# A minibinder against a louse oligoribonuclease

## The starting interface

We start with a 63-residue minibinder that lays its second and third helices against a helical surface of its target, a probable oligoribonuclease from Anoplura, the sucking lice. Every structure and binding outcome here comes from computation, and none has been measured.

The target sequence is: MNKYVWIDLEMTGLDPNTDTILEVACLITTPDMKPFDAGINLVIHQEKRVLDSMNEWCMEHHTESGLVEACKASNITLSEAEARVYKYILGHSCKAGRNYLAGNSVHTDLLFLKKYMPSVASTLHYRILDVSSIKIIATDWFGTNVEINKKKTHRALDDIKESIQELQNYRSTIFK

The starting design is: VSKSKDPAERLRETLAIVRDPDAPDSDFMDGLEFLVLMAVGPGSEEADQALVEAIDARRKARQ

Here is the predicted structure of the unmutated complex.
Amino acid sequence: MNKYVWIDLEMTGLDPNTDTILEVACLITTPDMKPFDAGINLVIHQEKRVLDSMNEWCMEHHTESGLVEACKASNITLSEAEARVYKYILGHSCKAGRNYLAGNSVHTDLLFLKKYMPSVASTLHYRILDVSSIKIIATDWFGTNVEINKKKTHRALDDIKESIQELQNYRSTIFK
Amino acid sequence: VSKSKDPAERLRETLAIVRDPDAPDSDFMDGLEFLVLMAVGPGSEEADQALVEAIDARRKARQ
Repeated sequence: MNKYVWIDLEMTGLDPNTDTILEVACLITTPDMKPFDAGINLVIHQEKRVLDSMNEWCMEHHTESGLVEACKASNITLSEAEARVYKYILGHSCKAGRNYLAGNSVHTDLLFLKKYMPSVASTLHYRILDVSSIKIIATDWFGTNVEINKKKTHRALDDIKESIQELQNYRSTIFK
Repeated sequence: VSKSKDPAERLRETLAIVRDPDAPDSDFMDGLEFLVLMAVGPGSEEADQALVEAIDARRKARQ
């Protein structure tokens, strides 16, 4: 049985060659989007130099959400975060590579996962479930009559829960 | 012919593999999977630490 591996990353920017991960959240659901548990959310320690290198928009965004201060306070390394997410995923899956990566614009997250958390990336099916792709056709085919208002909650696990709600709304309104 | 090994012997062999910077990726990933199995069972704290250390060492070797 396939499972959805919902992942959201907060990052210093959008370029995996120069940017890094600040926060990772993961939540495993059935294809019916029923969660097995509360999920996992880890803030990764980053040096002040790394945090100060962000552009103005990222710095303001992550300061407002509290993530900058949380990164300074965290004792969790990137390697520990990778290990814990990998263990979490394997705890819900008997077969590597059968689980779809799910989220909004999650192809970007996949690039960062392949670079910074390759063990996590290895557990995923090559196909992704990108709610943003469904958003595109929902808008183009149904116009504004399927408006999904998301309140940006500033943090990775909450963003996952909003993505799940968004997909549920599409299922109930345009996939009937 | 049985191919079963006791868990302690499998752990020693797994640690040798995941600590080897030249181990093929498939062998390394098999080793990580075994460490996760040990980490959810008895004696899990040692296996959890070994998992983190293996991942960290591999990252540093591949930088």

On binder helix 2, Met29, Leu32, Glu33 and Val36 gather around the target's Tyr86. On helix 3, Asp48, Leu51, Val52, Ile55, Asp56 and Arg59 run along the target from Lys87 back to Leu78. Throughout, residues numbered 78 or higher belong to the target, and lower numbers to the binder. Each variant is built on the best design so far, which we call the baseline, and compared with it.

## The helical face around target Tyr86

Our first variant combines Leu32→Gly, Glu33→Asp, Ala39→Gln and Ile55→Lys. In the baseline, Leu32 rests on Tyr86, the backbone of Glu33 hydrogen-bonds to that tyrosine, Ala39 grazes Lys87, and Ile55 lies against Ser79, Glu82 and Ala83. After these substitutions, the predicted affinity is far lower. No reliable binding pose emerges. Losing two hydrophobic side chains could be responsible, as could a helix loosened by glycine, but we cannot separate the effects.

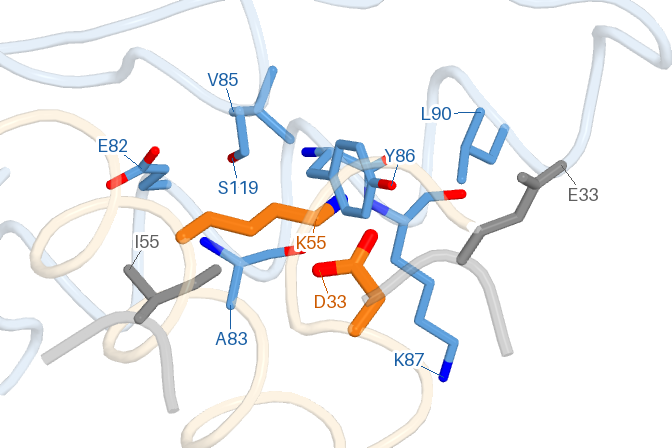
Ile55→Lys and Glu33→Asp are laid onto the baseline pose near Glu82, Ala83 and Tyr86, with old side chains gray, new ones orange and target residues blue. In every panel, a dashed line is a polar contact in that particular model; the discussion ignores those that don't recur across predictions.

Next comes Val52→Gln, replacing a valine that sits against Glu80 and Ala83. Predicted binding is greatly weakened relative to the baseline. The model cannot place this binder with confidence, which suggests that a compact nonpolar side chain fits here better than a longer, polar one.

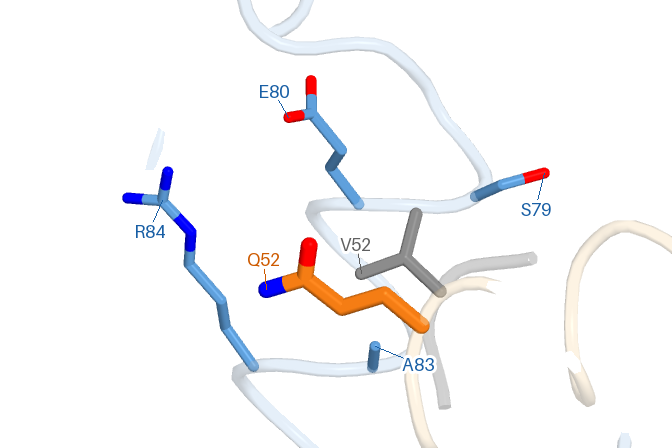
Val52→Gln is shown beside target Ser79, Glu80, Ala83 and Arg84.

On helix 2, Met29 touches Tyr86 and Ser119. Met29→Leu leaves the design a stronger predicted binder, and it becomes the baseline. Leucine keeps Ser119, lets go of Tyr86 and reaches Ser122. Its branched shape may sit well against the serines in this setting.

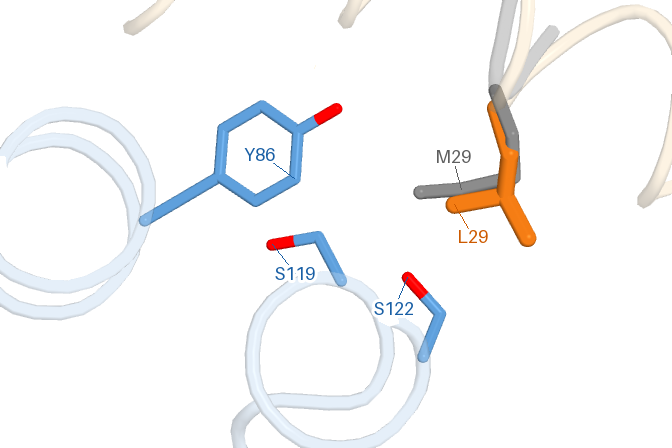
Met29→Leu is shown with target Tyr86, Ser119 and Ser122.

Now we combine Leu29→Met, Glu33→Arg, Val36→Ala and Gly41→Phe. Leu29 lies on the two serines, Glu33 makes its backbone bond to Tyr86, Val36 touches Tyr86, Lys87 and Leu90, and Gly41 has no steady partner. After these substitutions, the computed affinity is higher, and all four carry forward.

The restored Met29 meets Pro118 and Ser119. Arg33 keeps the backbone bond and adds contact with Leu90, Ala36 touches only Tyr86, and Phe41 lies on Gly91. Val40 and Leu51 also pick up Lys87, while Leu32 leaves Tyr86. Perhaps the smaller alanine lets the helix settle differently while the aromatic ring covers the surface left open by the target's glycine, though no single substitution can claim the gain.

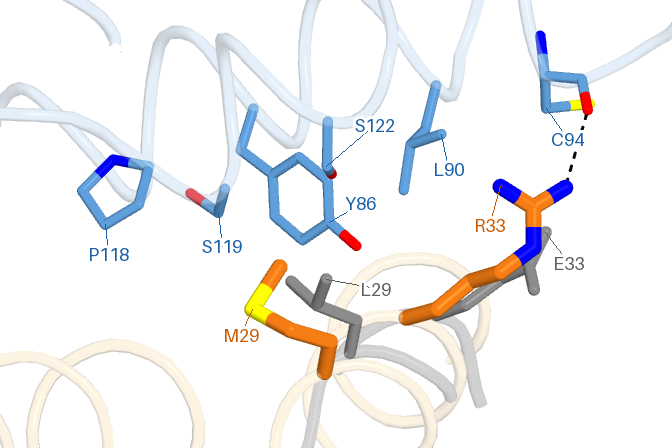
Leu29→Met and Glu33→Arg are shown among target Tyr86, Leu90, Pro118 and Ser119.

## Target Lys87, Leu90 and the periphery

Asp48 rests against Lys87 and forms a salt bridge with it. With Asp48→Gly, modelled binding is sharply weakened, and no dependable pose remains. The charge pair probably helps locate helix 3, although glycine may also destabilize the helix itself.

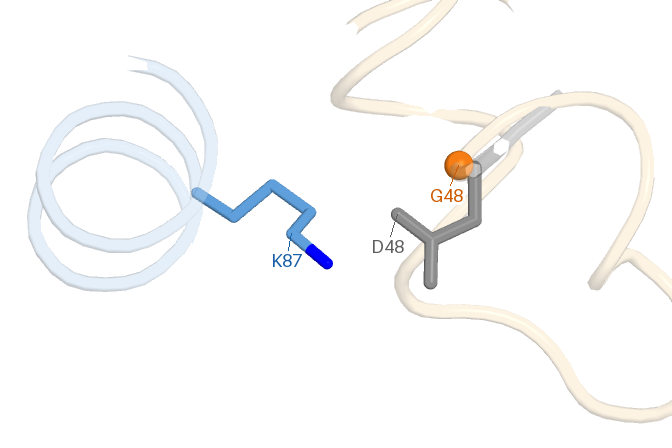
Asp48→Gly is laid onto the baseline pose opposite target Lys87.

The next variant carries Met29→Tyr, Arg33→Lys, Ile55→Phe and Asp56→Glu. Met29 touches Pro118 and Ser119, Arg33 engages Tyr86 and Leu90, Ile55 covers Ser79, Glu82 and Ala83, and Asp56 hydrogen-bonds to Ser79. Together, these substitutions leave a much weaker predicted binder.

Tyr29 keeps only Ser119, Lys33 keeps only Leu90, and Glu56 preserves the bond to Ser79. Phe55 extends its reach to Tyr86 and Ser119, yet Leu37 comes off Leu90 and Phe41 off Gly91. The added bulk may shift the binder, so that touching more in one place costs contact in another.

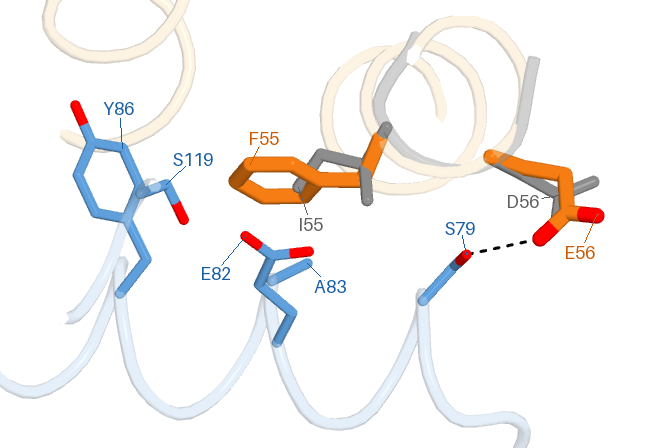
Ile55→Phe and Asp56→Glu are shown with target Ser79, Glu82, Ala83, Tyr86 and Ser119.

Lys3 sits in a loop and makes no lasting contact with the target. After Lys3→Asn, the predicted affinity is about the same. Asparagine finds no partner either, as we might expect away from the interface, and the baseline keeps its lysine.

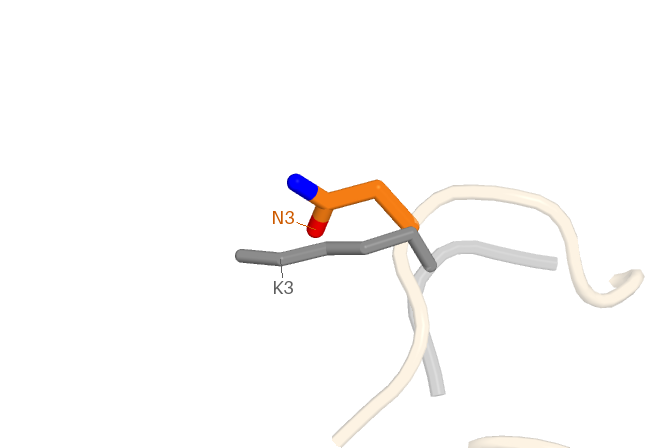
Lys3→Asn is shown with no target residue close enough to draw.

Back on helix 2, Leu37 nestles against Leu90. With Leu37→Tyr, computed binding is weakened relative to the baseline. The tyrosine only brushes Leu90, while Arg33 loses Leu90, Val40 loses Lys87 and Phe41 loses Gly91. A large, rigid ring seems to disturb the fit along this stretch of helix.

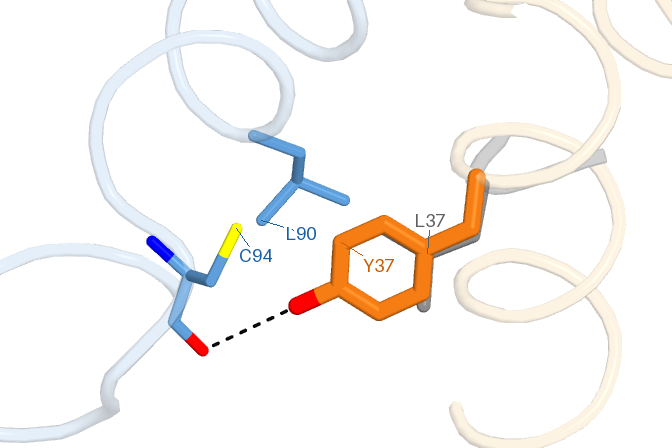
Leu37→Tyr is shown near target Leu90 and Cys94.

Consider Arg33→Tyr, Val40→Asn, Asp48→Trp and Ile55→Arg together. Arg33 engages Tyr86 and Leu90, Val40 and Asp48 both meet Lys87, and Ile55 sits on Ser79, Glu82 and Ala83. These substitutions leave a far weaker binder in the prediction, with no trustworthy pose. The salt bridge to Lys87 is no longer possible and two nonpolar residues have turned polar or charged, so there are several plausible causes.

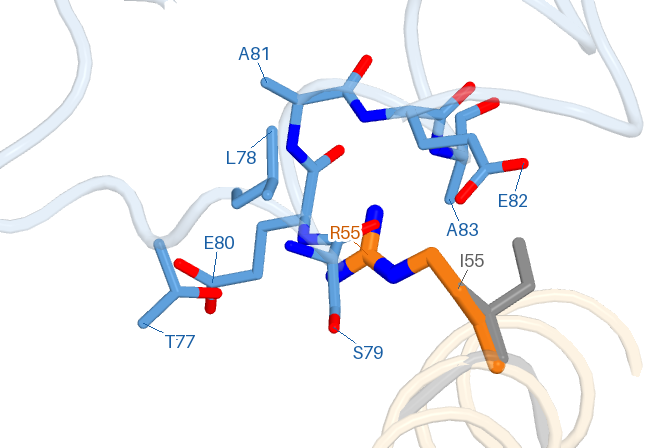
Ile55→Arg is laid onto the baseline pose near target Ser79, Glu82 and Ala83.

Ala36 touches just Tyr86. After Ala36→Gln, the expected affinity is far lower. Glutamine contacts Lys87 and Leu90 instead, and Leu32 returns to Tyr86, but Leu37, Val40 and Phe41 all lose their partners. The longer side chain probably props this end of helix 2 away from the target.

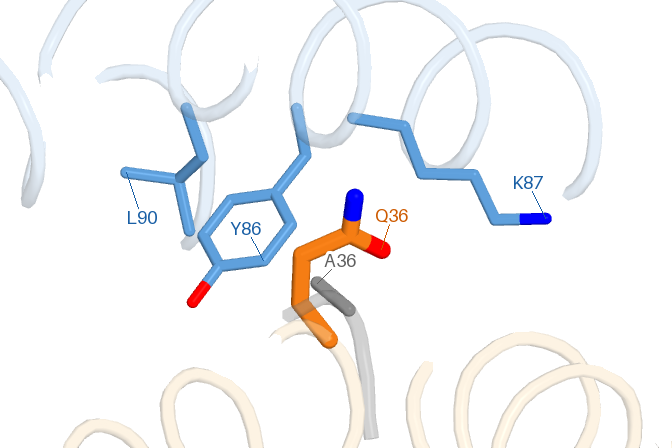
Ala36→Gln is shown with target Tyr86, Lys87 and Leu90.

## Binder helix 3 and its neighbors

Leu51 spans Ala83, Tyr86 and Lys87. With Leu51→Ala, predicted binding is greatly weakened. Alanine makes no steady contact, and both Arg33's bond to Tyr86 and Phe41's contact with Gly91 disappear. Leucine appears to fill a central space that also supports the placement of helix 2.

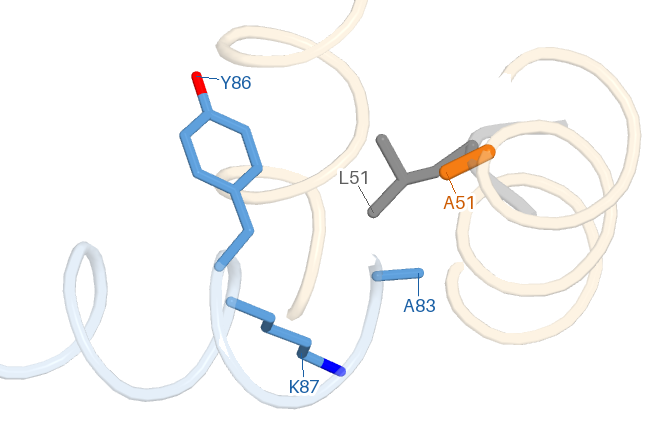
Leu51→Ala is shown opposite target Ala83, Tyr86 and Lys87.

Another variant exchanges nonpolar residues: Ala36→Val, Val40→Ile, Phe41→Leu and Ile55→Val. The first three originally touch Tyr86, Lys87 and Gly91 respectively, and Ile55 covers Ser79, Glu82 and Ala83. The exchanges leave a much weaker predicted binder.

Val55 keeps the same partners and Val36 adds Lys87 and Leu90, but Ile40 only skims Lys87 and Gly91, and Leu41 has no stable contact. Arg33 loses its bond to Tyr86, Leu37 leaves Leu90, and Leu51 leaves Lys87. Shape evidently matters as well as hydrophobicity, though we cannot single out one cause.

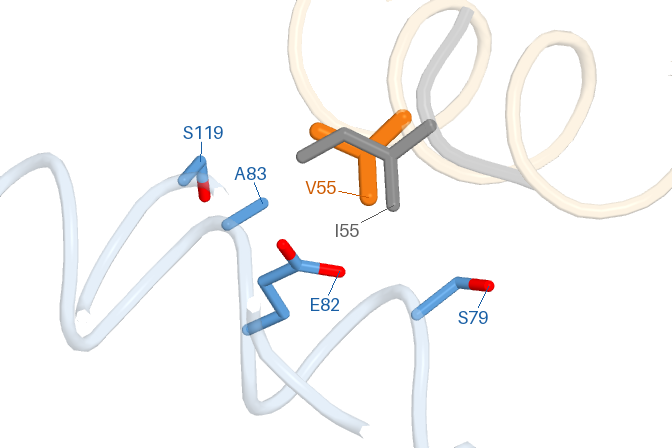
Ile55→Val is shown with target Ser79, Glu82, Ala83 and Ser119.

Now we take Ile55→Lys alone, at that same patch of Ser79, Glu82 and Ala83. After this substitution, the modelled affinity is far lower, and no convincing pose is found. We might imagine lysine pairing with Glu82, but losing isoleucine's packing and bringing a charge into the interface probably cost more. This substitution could by itself account for the first variant's result.

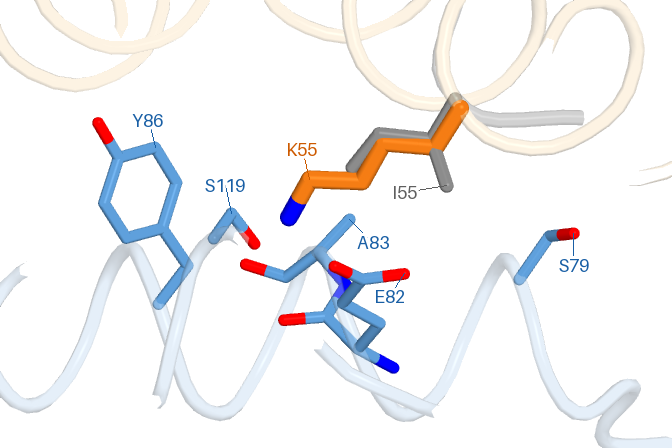
Ile55→Lys is laid onto the baseline pose near target Ser79, Glu82, Ala83 and Tyr86.

Arg59 leans on Leu78, forms a salt bridge with Glu82, and hydrogen-bonds to Ser79 and the backbone of Tyr116. With Arg59→Ala, predicted binding is weakened relative to the baseline. Alanine keeps none of these contacts, and Arg33 and Phe41 lose theirs too. Arginine's long reach and multiple hydrogen-bond donors likely tie down this end of the interface.

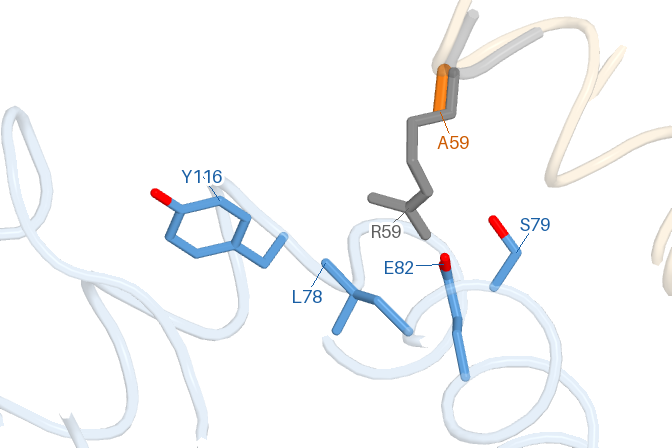
Arg59→Ala is shown with target Leu78, Ser79, Glu82 and Tyr116.

## Along binder helix 2

Arg33 touches Leu90 and bonds through its backbone to Tyr86. Arg33→Met leaves a roughly equal predicted binder, so arginine stays. Methionine retains the backbone bond and gives up Leu90, suggesting that neither the positive charge nor that side-chain contact is essential.

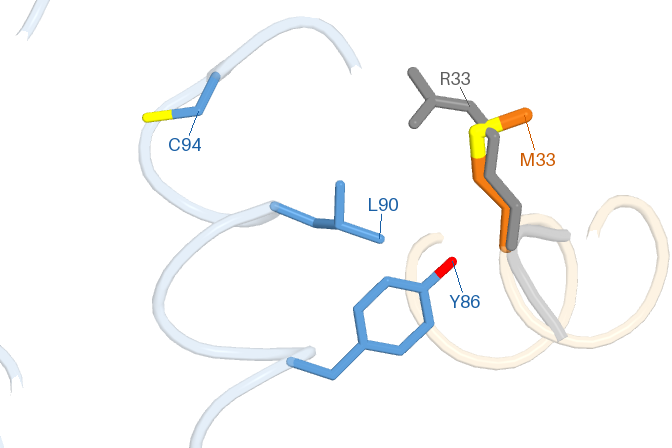
Arg33→Met is shown near target Tyr86, Leu90 and Cys94.

Pro42 has no steady contact with the target. After Pro42→Asp, the predicted affinity is higher, and this variant becomes the baseline. Aspartate has no steady partner either, so the contacts do not explain the gain. Removing proline's backbone constraint next to Phe41 is one possibility.

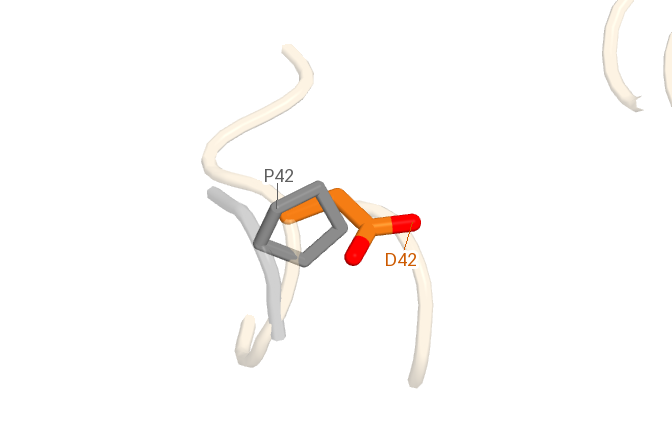
Pro42→Asp is shown with no target residue near enough to draw.

We then combine Arg33→Gln, Ala36→Val, Ala39→Leu and Phe41→Val. Arg33 engages Tyr86 and Leu90, Ala36 touches Tyr86, Ala39 grazes Lys87, and Phe41 covers Gly91. Computed binding is greatly weakened relative to the baseline.

Gln33 keeps the backbone bond and Val36 adds Leu90, but neither Leu39 nor Val41 holds a contact, and Leu51 loses Lys87. Leu32 returns to Tyr86, as it did in the other variants that enlarged Ala36. More bulk at 36 and the missing ring at 41 are plausible causes, although their effects remain entangled.

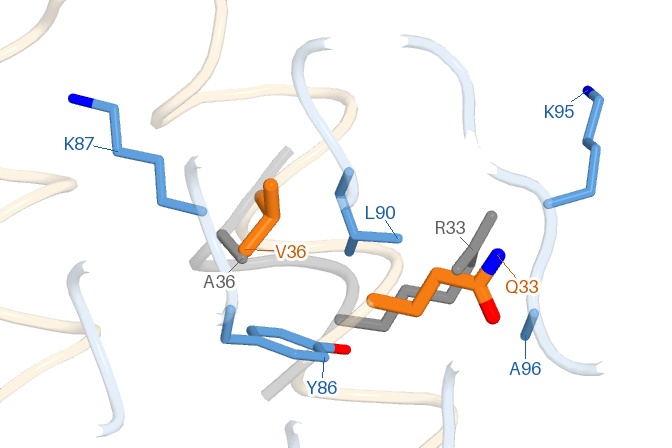
Arg33→Gln and Ala36→Val are shown with target Tyr86, Lys87 and Leu90.

## The interface as a whole

The best design overall is the Pro42→Asp variant: VSKSKDPAERLRETLAIVRDPDAPDSDFMDGLRFLALMAVFDGSEEADQALVEAIDARRKARQ

It differs from the start by Glu33→Arg, Val36→Ala, Gly41→Phe and Pro42→Asp. It is predicted to bind far better than the starting design, and its interface is modelled with confidence.

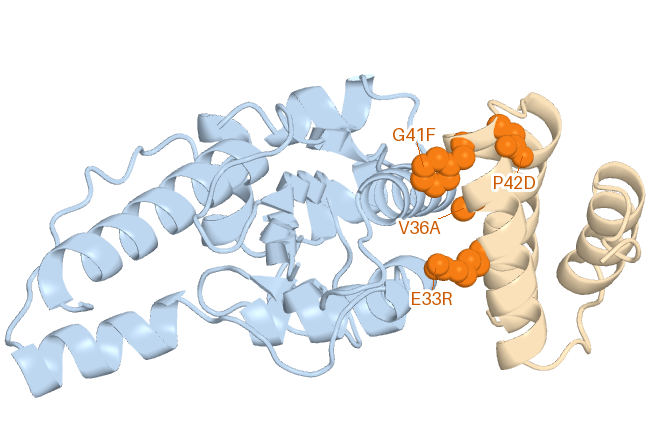
The final complex shows the target in pale blue and the binder in pale orange, with side chains that differ from the start as orange spheres.

So what does this target want? On binder helix 3, the predictions favor a nonpolar strip of Leu51, Val52 and Ile55 along the target helix from Ser79 to Lys87. Charged residues flank that strip, with Asp48 pairing with Lys87 and Arg59 with Glu82. Asp56 adds a hydrogen bond to Ser79, though it was never tested alone.

On helix 2, they favor a small residue at 36 against Tyr86 and leucine over tyrosine at 37. Val40 on Lys87 and Phe41 on Gly91 belong to the preferred arrangement, but their separate contributions are unknown. Position 33 accepts arginine or methionine, leucine beats methionine at 29 in the one direct comparison, and aspartate is preferred to proline at 42.

The predictions argue against trimming the side chains at 48, 51 or 59, putting glutamine at 52 or lysine at 55, and crowding positions 36 and 37. Above all, they favor side chains that let both helices sit against the target together, since a new contact at one position can come at the expense of its neighbors.